Scientist: What surface does the binder cover on this target, a DUF3052 domain-containing protein from a Vulcanimicrobiota bacterium?

The target sequence, possibly a single domain, is MKRGFRVAVIGGPRDFRRVLGALPSSARLTSRLTTAMAMIIAFAPRASALERSFARWKRALAMNGSLWICWPKRTSANASDIDENAVRRCALAHGLVDVKVCAIDATWSGLKCVYRLADRT

The starting antibody Fv is VH: EVKLVESGGGLVKLGGSLKLSCAASGFSSSLFNMSWVRQTPEKRLELVAAIGYVFGSKYYPDTVKGLFTISRDNAKNTLYLQMSRLKSEDTALYYCTRESGDDSIAQGLVYWGQGTSVTVSS VL: DIVLTQSTSSLSASLGDRVTITCRASQDVDDYLSWYQQRPDGTVKLLIYYASNLHSGVPSRFSGSGSGTDYSLTITNLEQEDIATYFCQQDYPNNPPTFGGGTKLEIK

This is the structural model for those sequences.
Amino acid sequence: MKRGFRVAVIGGPRDFRRVLGALPSSARLTSRLTTAMAMIIAFAPRASALERSFARWKRALAMNGSLWICWPKRTSANASDIDENAVRRCALAHGLVDVKVCAIDATWSGLKCVYRLADRT
Amino acid sequence: EVKLVESGGGLVKLGGSLKLSCAASGFSSSLFNMSWVRQTPEKRLELVAAIGYVFGSKYYPDTVKGLFTISRDNAKNTLYLQMSRLKSEDTALYYCTRESGDDSIAQGLVYWGQGTSVTVSS
Amino acid sequence: DIVLTQSTSSLSASLGDRVTITCRASQDVDDYLSWYQQRPDGTVKLLIYYASNLHSGVPSRFSGSGSGTDYSLTITNLEQEDIATYFCQQDYPNNPPTFGGGTKLEIK
């Protein structure tokens, strides 16, 4: 039997469910990392939080999966020492590549990271 | 084999300074997050410093912020803890620790040294 | 900060016994909870991560369980080398890691 499409949401704001409501009904949401996750949406409020957790997120990600790293916009009240370049550098240092950047909402920006095509088995 | 060996502990007077070292072997310190955890005489464990390997981002709890400084020298594969204006509350056994990374599916503080003892006397 | 409470600070048991050590968190930590063993000589090892995952090289007589705010470490078939102090630790995302107060296990 096919398992549902597994999405992990890590460290997100309480109202993030409105964004998740756009996901397919076959999606299974969790705050717990398992193996071969189809999607991980991870919130990093500071550079230290990103550094502490990135390896764990990568190891849980399926080879064809997407890791979305979210950080506070510079214009938000939550602005900190993390920005798009810090997130990109961290992803590249761990052997992932960024493929898309976008606003998640008024407070958060997101960077989509995936395994390099050459590294996929 | 991963090993962490702490040194530099000892007796120090109130208000004094001390620098602890942690010699790492079996892995490159440039590729892993590392931390200092202390154990008080009451046997309580407390994370007192952490450093990330990508940006060198540092974490300290409020109890030691501005007093302790974590650093590392990747050429020597060595982690440091500089402690300043020491108080009696800083008396503890200080452990060097390494987090999991690309070499393990475990989460948490996977490797611990033997600890180095610091005693702050009045 | 998230406070972890190990309500039992010390316990005694016999060889071959089954013992359970508990850890309660001040908030839901969503299985971001680990267990460490500190032997009398001061050596510390990771036993369990993510509430129930056995770390490589740890005997299968060790197991972790629980969820939310309530977690447990169980040791079956207690052996002499299991004399140690056991600490829980939380690593809930975007919070400073904190430890429980420890539970000292002695063998009669």
């Amino acid at each position: 039997m096919k398992r549902g499409f597994r999405v992990a949401v890590i460290g997100g704001p309480r109202d993030f469910r409105r964004v998740l409501g756009a996901l397919p009904s076959s999606a299974r949401l969790t705050s717990r990392l398992t193996t071969a996750m189809a999607m991980i949406i991870a919130f990093a409020p500071r550079a230290s939080a990103l550094e502490r957790s990135f390896a764990r997120w990568k190891r849980a990600l399926a080879m064809n999966g997407s890791l979305w790293i979210c950080w506070p916009k510079r214009t938000s009240a939550n602005a900190s020492d993390i920005d798009e370049n810090a997130v990109r550098r961290c992803a590249l240092a761990h052997g992932l590549v960024d493929v898309k950047v976008c606003a998640i909402d008024a407070t958060w920006s997101g960077l989509k990271c995936v395994y390099r095509l050459a590294d996929r088995t | 084999e991963v090993k962490l060996v702490e040194s530099g502990g000892g007796l120090v007077k109130l208000g004094g300074s001390l620098k602890l070292s942690c010699a790492a072997s079996g892995f490159s310190s440039s590729l892993f997050n590392m931390s200092w955890v202390r154990q008080t005489p009451e046997k309580r464990l407390e994370l007192v410093a952490a450093i990330g390997y990508v940006f060198g981002s540092k974490y300290y709890p409020d109890t030691v912020k501005g007093l302790f400084t974590i650093s590392r020298d990747n050429a020597k594969n060595t982690l440091y803890l500089q402690m300043s204006r020491l108080k009696s509350e800083d008396t503890a056994l200080y452990y060097c620790t390494r987090e999991s990374g690309d070499d393990s599916i475990a989460q948490g503080l996977v490797y611990w040294g033997q600890g180095t003892s610091v005693t702050v006397s009045s | 900060d998230i406070v972890l409470t190990q309500s039992t600070s010390s316990l005694s048991a016999s060889l071959g016994d089954r013992v359970t050590i508990t850890c309660r968190a001040s908030q839901d930590v969503d299985d971001y909870l680990s267990w460490y063993q500190q032997r009398p000589d001061g050596t510390v090892k990771l036993l369990i991560y993510y509430a129930s995952n056995l770390h490589s090289g740890v005997p299968s007589r060790f197991s972790g369980s629980g969820s939310g705010t309530d977690y447990s470490l169980t040791i079956t078939n207690l052996e002499q080398e299991d004399i140690a102090t056991y600490f829980c630790q939380q690593d809930y995302p975007n919070n400073p890691p904190t430890f429980g107060g420890g539970t000292k296990l002695e063998i009669k």

Colleague: Mostly two helical stretches: a highly charged one bearing Glu51, Arg52, Arg56 and Arg59, and another running from Ala86 to His94. Nearby loops and strands complete the patch. Nothing here is measured; all structures and effects on binding are computed. Numbering runs sequentially along each chain. Binder residues carry a VH or VL label, and the rest are the target's.

Scientist: What happens with VL aspartate 31 to glutamate and VL proline 97 to glycine? The aspartate forms a salt bridge with Arg32, and the proline rests against Arg52.

Colleague: That variant ranks worse and has no reliable pose. A longer acid might misalign the bridge, or glycine might loosen CDR-L3, but their effects can't be separated. The starting design remains the template, the best so far, on which each variant is built.

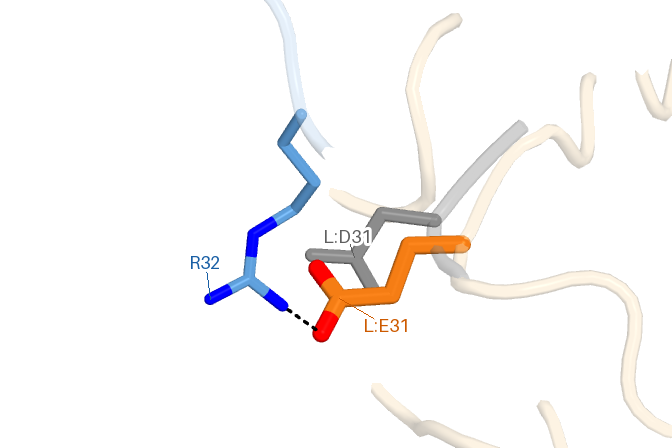
VL aspartate 31 to glutamate beside Arg32, with the old side chain gray, the new one orange and target residues blue. These views use one predicted model apiece and draw its polar contacts as dashes; the text follows the consensus of the predictions, so the two can differ.

Scientist: And VL asparagine 53 to proline, where the asparagine makes no lasting contact?

Colleague: It ranks about the same and isn't kept. Proline also stays clear of the target, which probably explains the tolerance.

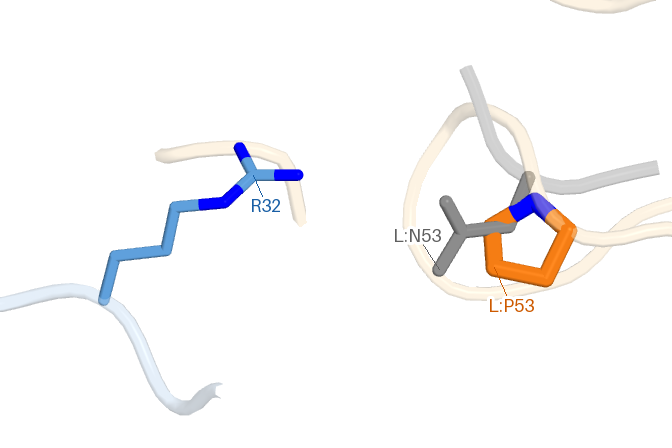
VL asparagine 53 to proline, shown with Arg32.

Scientist: VH Gln107 lies against Arg56 and hydrogen-bonds to it. What about glutamine 107 to serine?

Colleague: The prediction is essentially level, so the template stands. The shorter serine only grazes Arg56 and Arg59, and VH Glu99 loses its salt bridge to Arg52, while the VL Asn95 backbone gains a hydrogen bond there. The glutamine's contacts seem dispensable.

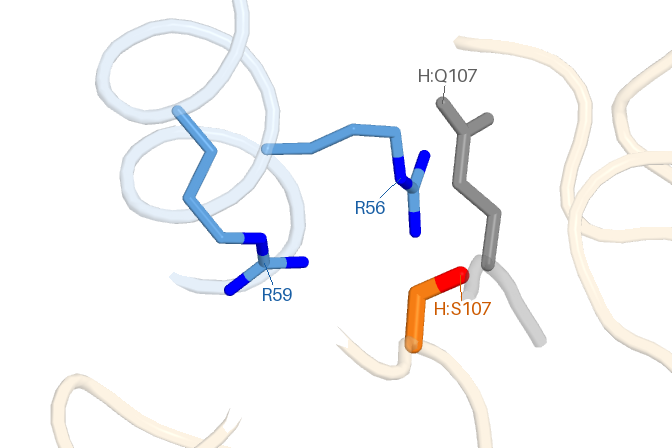
VH glutamine 107 to serine near Arg56 and Arg59.

Scientist: Take VH valine 54 to leucine with VL asparagine 94 to leucine. The valine touches Glu51, Cys90 and Ala93, and its backbone bonds to Glu51. The asparagine meets Pro45 and hydrogen-bonds to the Phe43 backbone.

Colleague: This pair is predicted to bind far worse, with no dependable pose, and is dropped. Leucine can't reproduce the asparagine's side-chain hydrogen bonding and may crowd the valine's site. Either could be responsible.

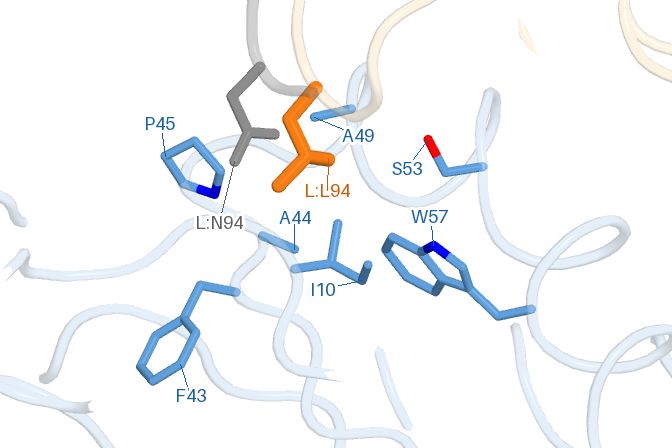
VL asparagine 94 to leucine amid Ile10, Phe43, Pro45 and their neighbors.

Scientist: How about VH asparagine 33 to leucine and VH glutamate 99 to tryptophan? Those residues provide a hydrogen bond to the Glu51 backbone and a salt bridge to Arg52, respectively.

Colleague: The variant comes out far ahead in the prediction and becomes the template. VH Leu33 lies against Arg52, which also gains a bond to the VL Asn95 backbone, while VH Trp99 has no consistent contact. Covering the arginine's hydrocarbon stem may be worth more than pairing its charge, though neither mutation can take sole credit.

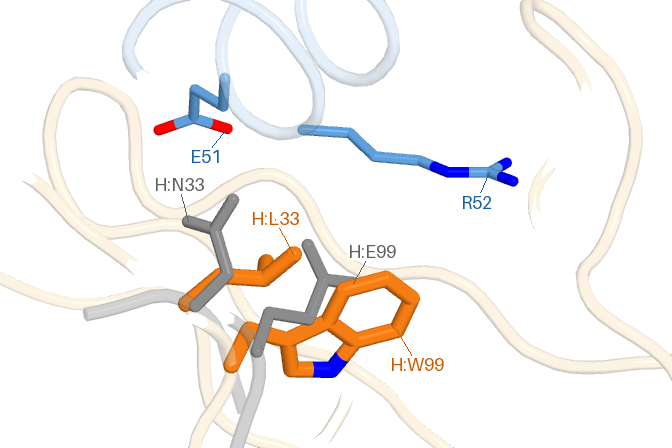
VH asparagine 33 to leucine and glutamate 99 to tryptophan, with Glu51 and Arg52.

Scientist: What of VH serine 100 to glutamine plus VL aspartate 30 to asparagine? The serine brushes Arg59, and the aspartate hydrogen-bonds to Ser31.

Colleague: There's no real change in rank, and neither is adopted. The glutamine skims Ala55, and the asparagine keeps the Ser31 bond, which apparently needs no charge. VH Trp99 reaches Arg52, but VH Asp102 loses its hold on Lys58 and His94.

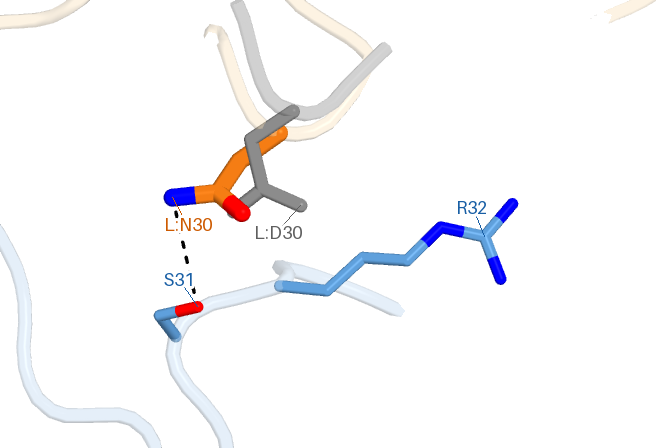
VL aspartate 30 to asparagine beside Ser31 and Arg32.

Scientist: And VH serine 100 to glutamate alone, from that same light contact with Arg59?

Colleague: It comes out behind in the prediction, so serine stays. The glutamate forms a salt bridge with Arg56, but VL Tyr32 stops touching that arginine and VH Asp102 no longer leans on His94. The new pairing may cost more in packing than it returns.

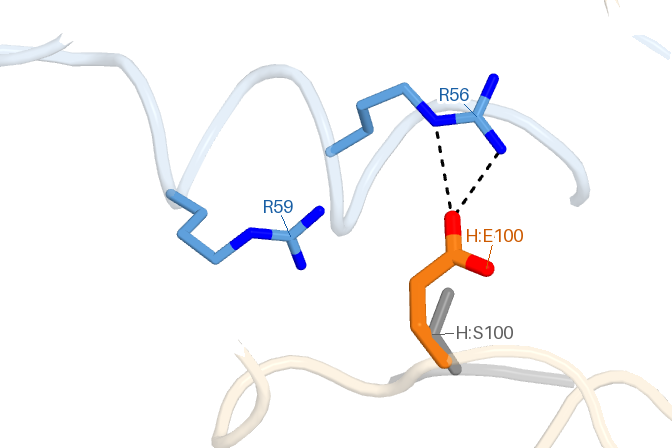
VH serine 100 to glutamate near Arg56 and Arg59.

Scientist: VH Leu33 sits against Arg52. What does leucine 33 to histidine do?

Colleague: It ranks far worse, and leucine is retained. Histidine still touches Arg52, but VH Val54 loses a backbone bond to Arg89, and VH Asp102 its bridge to Lys58. A polar ring may suit the arginine's stem poorly and shift the neighboring loops.

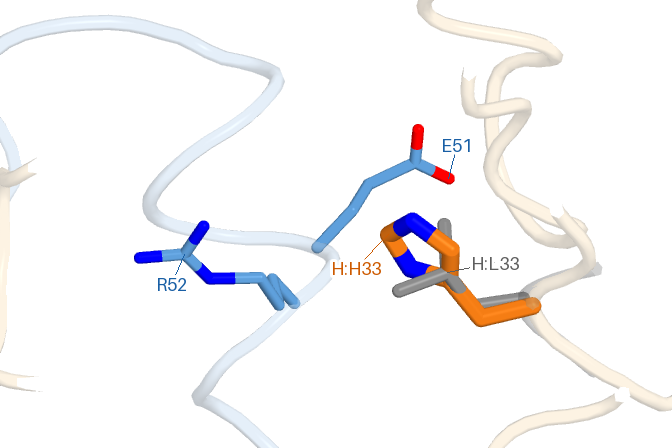
VH leucine 33 to histidine, with Glu51 and Arg52.

Scientist: And VL proline 97 to isoleucine, where the proline also contacts Arg52?

Colleague: That is predicted to bind better and joins the template. Isoleucine hardly reaches Arg52, though VH Ile105 gains contact with Arg59. The contacts don't clearly explain the gain.

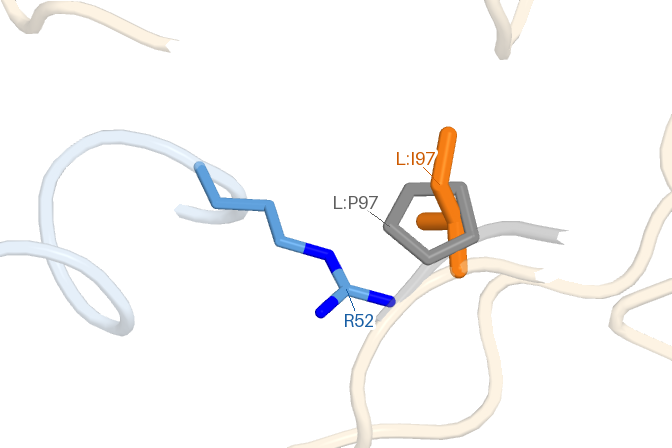
VL proline 97 to isoleucine near Arg52.

Scientist: Consider VH tyrosine 53 to proline with VH phenylalanine 55 to leucine. The tyrosine touches and hydrogen-bonds to Glu51 and His94. The phenylalanine spans Ala47, Leu50, Glu51, Ala86, Arg89 and Cys90, and its backbone bonds to Glu51.

Colleague: Together they rank better, and both carry forward. Proline rests on Glu51. Leucine keeps the backbone bond and touches Glu51, Ala86 and Arg89, while the VH Gly56 backbone gains a bond to Glu51. Perhaps the stiffer, less bulky CDR-H2 fits around that glutamate more readily.

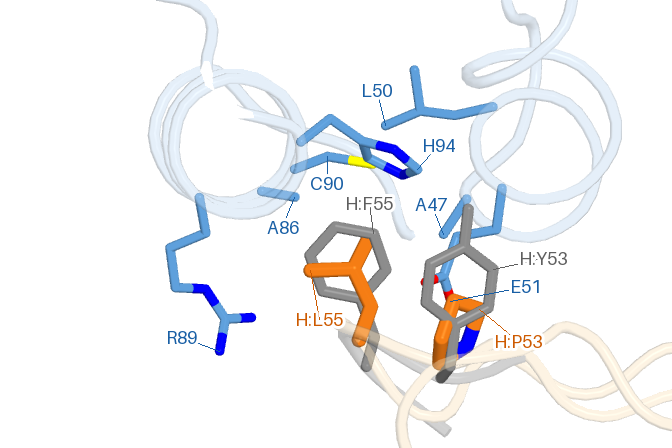
VH tyrosine 53 to proline and phenylalanine 55 to leucine, with target residues including Glu51, Ala86, Arg89 and His94.

Scientist: What about VH leucine 33 to tryptophan and VH leucine 55 to glutamate? The former covers Arg52, and the latter meets Glu51, Ala86 and Arg89.

Colleague: The variant falls far behind in the prediction, lacks a trustworthy pose and is discarded. Tryptophan may be too large, or the new acid may repel Glu51.

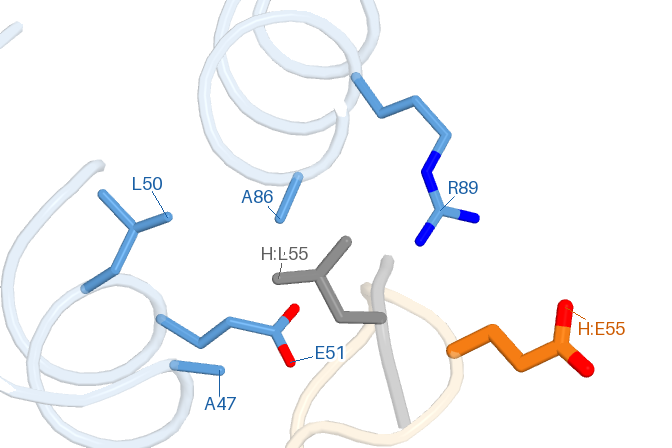
VH leucine 55 to glutamate, laid onto the template's pose near Glu51, Ala86 and Arg89.

Scientist: And VH glutamine 107 to glutamate, replacing the hydrogen-bonding partner of Arg56?

Colleague: It ranks roughly level, so glutamine stays. A salt bridge to Arg56 forms, while VH Ile105 loses contact with Arg59. Given the serine result, this position seems fairly indifferent.

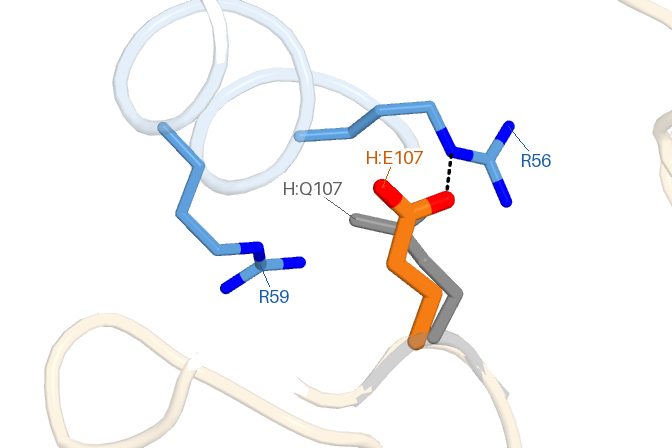
VH glutamine 107 to glutamate near Arg56 and Arg59.

Scientist: How do VH valine 54 to tyrosine and VH serine 57 to phenylalanine fare? The valine touches Arg89, Cys90 and Ala93, and the serine Ala47 and Ser48. Both bond to Glu51 through their backbones, and the serine through its hydroxyl too.

Colleague: They are predicted to bind worse, leaving the template unchanged. Tyrosine meets Ala93 and His94 but loses the Glu51 bond. Phenylalanine touches Ala47, Glu51 and Ala86, keeping only the backbone bond. The rings plausibly disrupt the grip on Glu51.

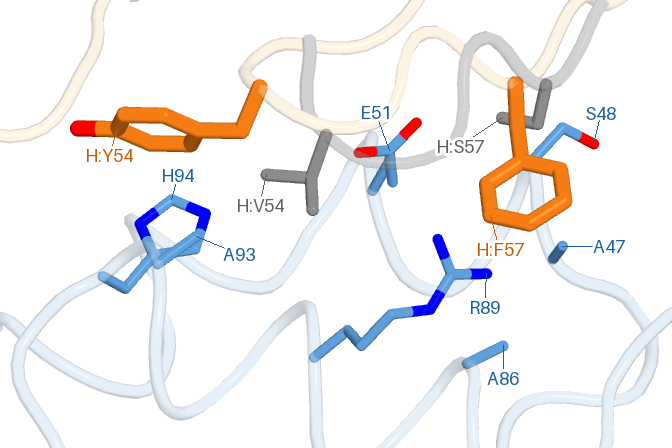
VH valine 54 to tyrosine and serine 57 to phenylalanine, with target residues including Ala47, Glu51, Ala93 and His94.

Scientist: What about VH leucine 33 to phenylalanine, at the Arg52 contact?

Colleague: The two rank about equally, and leucine remains. Phenylalanine lies against both Glu51 and Arg52. Since a ring is tolerated, histidine's problem was probably polarity rather than size.

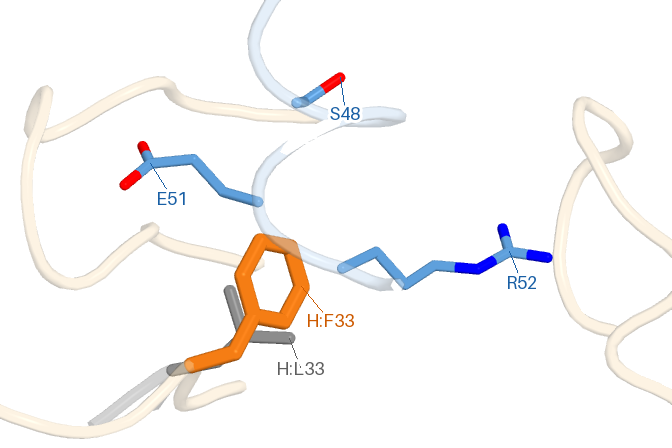
VH leucine 33 to phenylalanine beside Ser48, Glu51 and Arg52.

Scientist: And VH glycine 101 to asparagine with VL aspartate 91 to asparagine? The glycine's backbone bonds to Arg59, and the aspartate forms salt bridges with Arg52 and Arg56.

Colleague: That ranks worse and isn't kept. VH Asn101 merely grazes Ala55, VL Asn91 offers only a hydrogen bond to Arg52, and VH Leu33 and Val54 lose packing. The missing charge is a plausible cause, but so is replacing the flexible glycine.

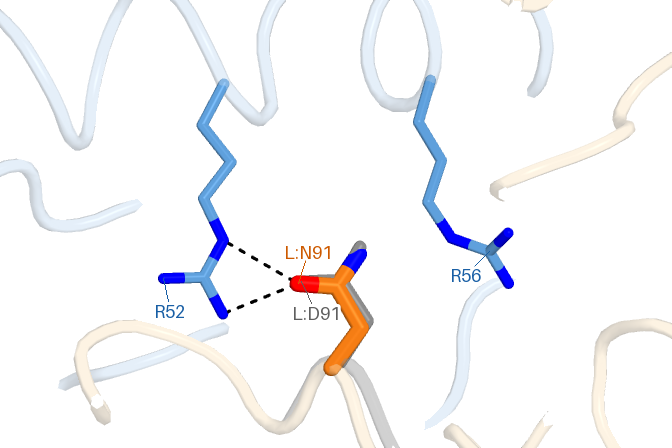
VL aspartate 91 to asparagine near Arg52 and Arg56.

Scientist: Which design is best overall?

Colleague: The one carrying VH Leu33, Pro53, Leu55 and Trp99, with VL Ile97. It is predicted to bind far better than the start, with a confidently modelled interface in which VH Trp99 also touches Arg52.

Its sequence is VH: EVKLVESGGGLVKLGGSLKLSCAASGFSSSLFLMSWVRQTPEKRLELVAAIGPVLGSKYYPDTVKGLFTISRDNAKNTLYLQMSRLKSEDTALYYCTRWSGDDSIAQGLVYWGQGTSVTVSS VL: DIVLTQSTSSLSASLGDRVTITCRASQDVDDYLSWYQQRPDGTVKLLIYYASNLHSGVPSRFSGSGSGTDYSLTITNLEQEDIATYFCQQDYPNNPITFGGGTKLEIK

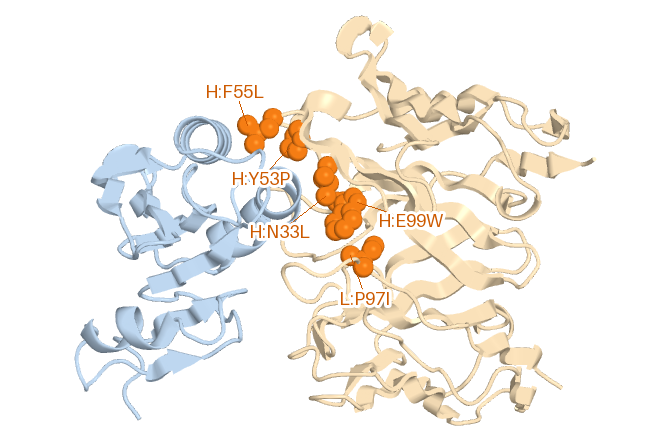
The whole final complex, with the target pale blue, the binder pale orange and side chains that differ from the start as orange spheres.

Scientist: So what does this target want from a binder?

Colleague: The predictions favor nonpolar cover for Arg52, with leucine or phenylalanine at VH 33, alongside VH Trp99 and VL Ile97. They favor a compact CDR-H2, where VH Pro53, Val54, Leu55 and Ser57 surround Glu51 with packing and hydrogen bonds. The best design also keeps acids at VL 91 for Arg52 and Arg56, VL 31 for Arg32 and VH 102 for Lys58, and backbone bonding by VL Asn94 and VH Gly101, though none of these is changed alone.

The predictions disfavor histidine at VH 33 and glutamate at VH 100. Evidence against extra bulk at VH 54 and 57, or an acid at VH 55, comes only from paired mutations. Although this surface is rich in arginine, adding salt bridges to Arg56 brings no predicted gain.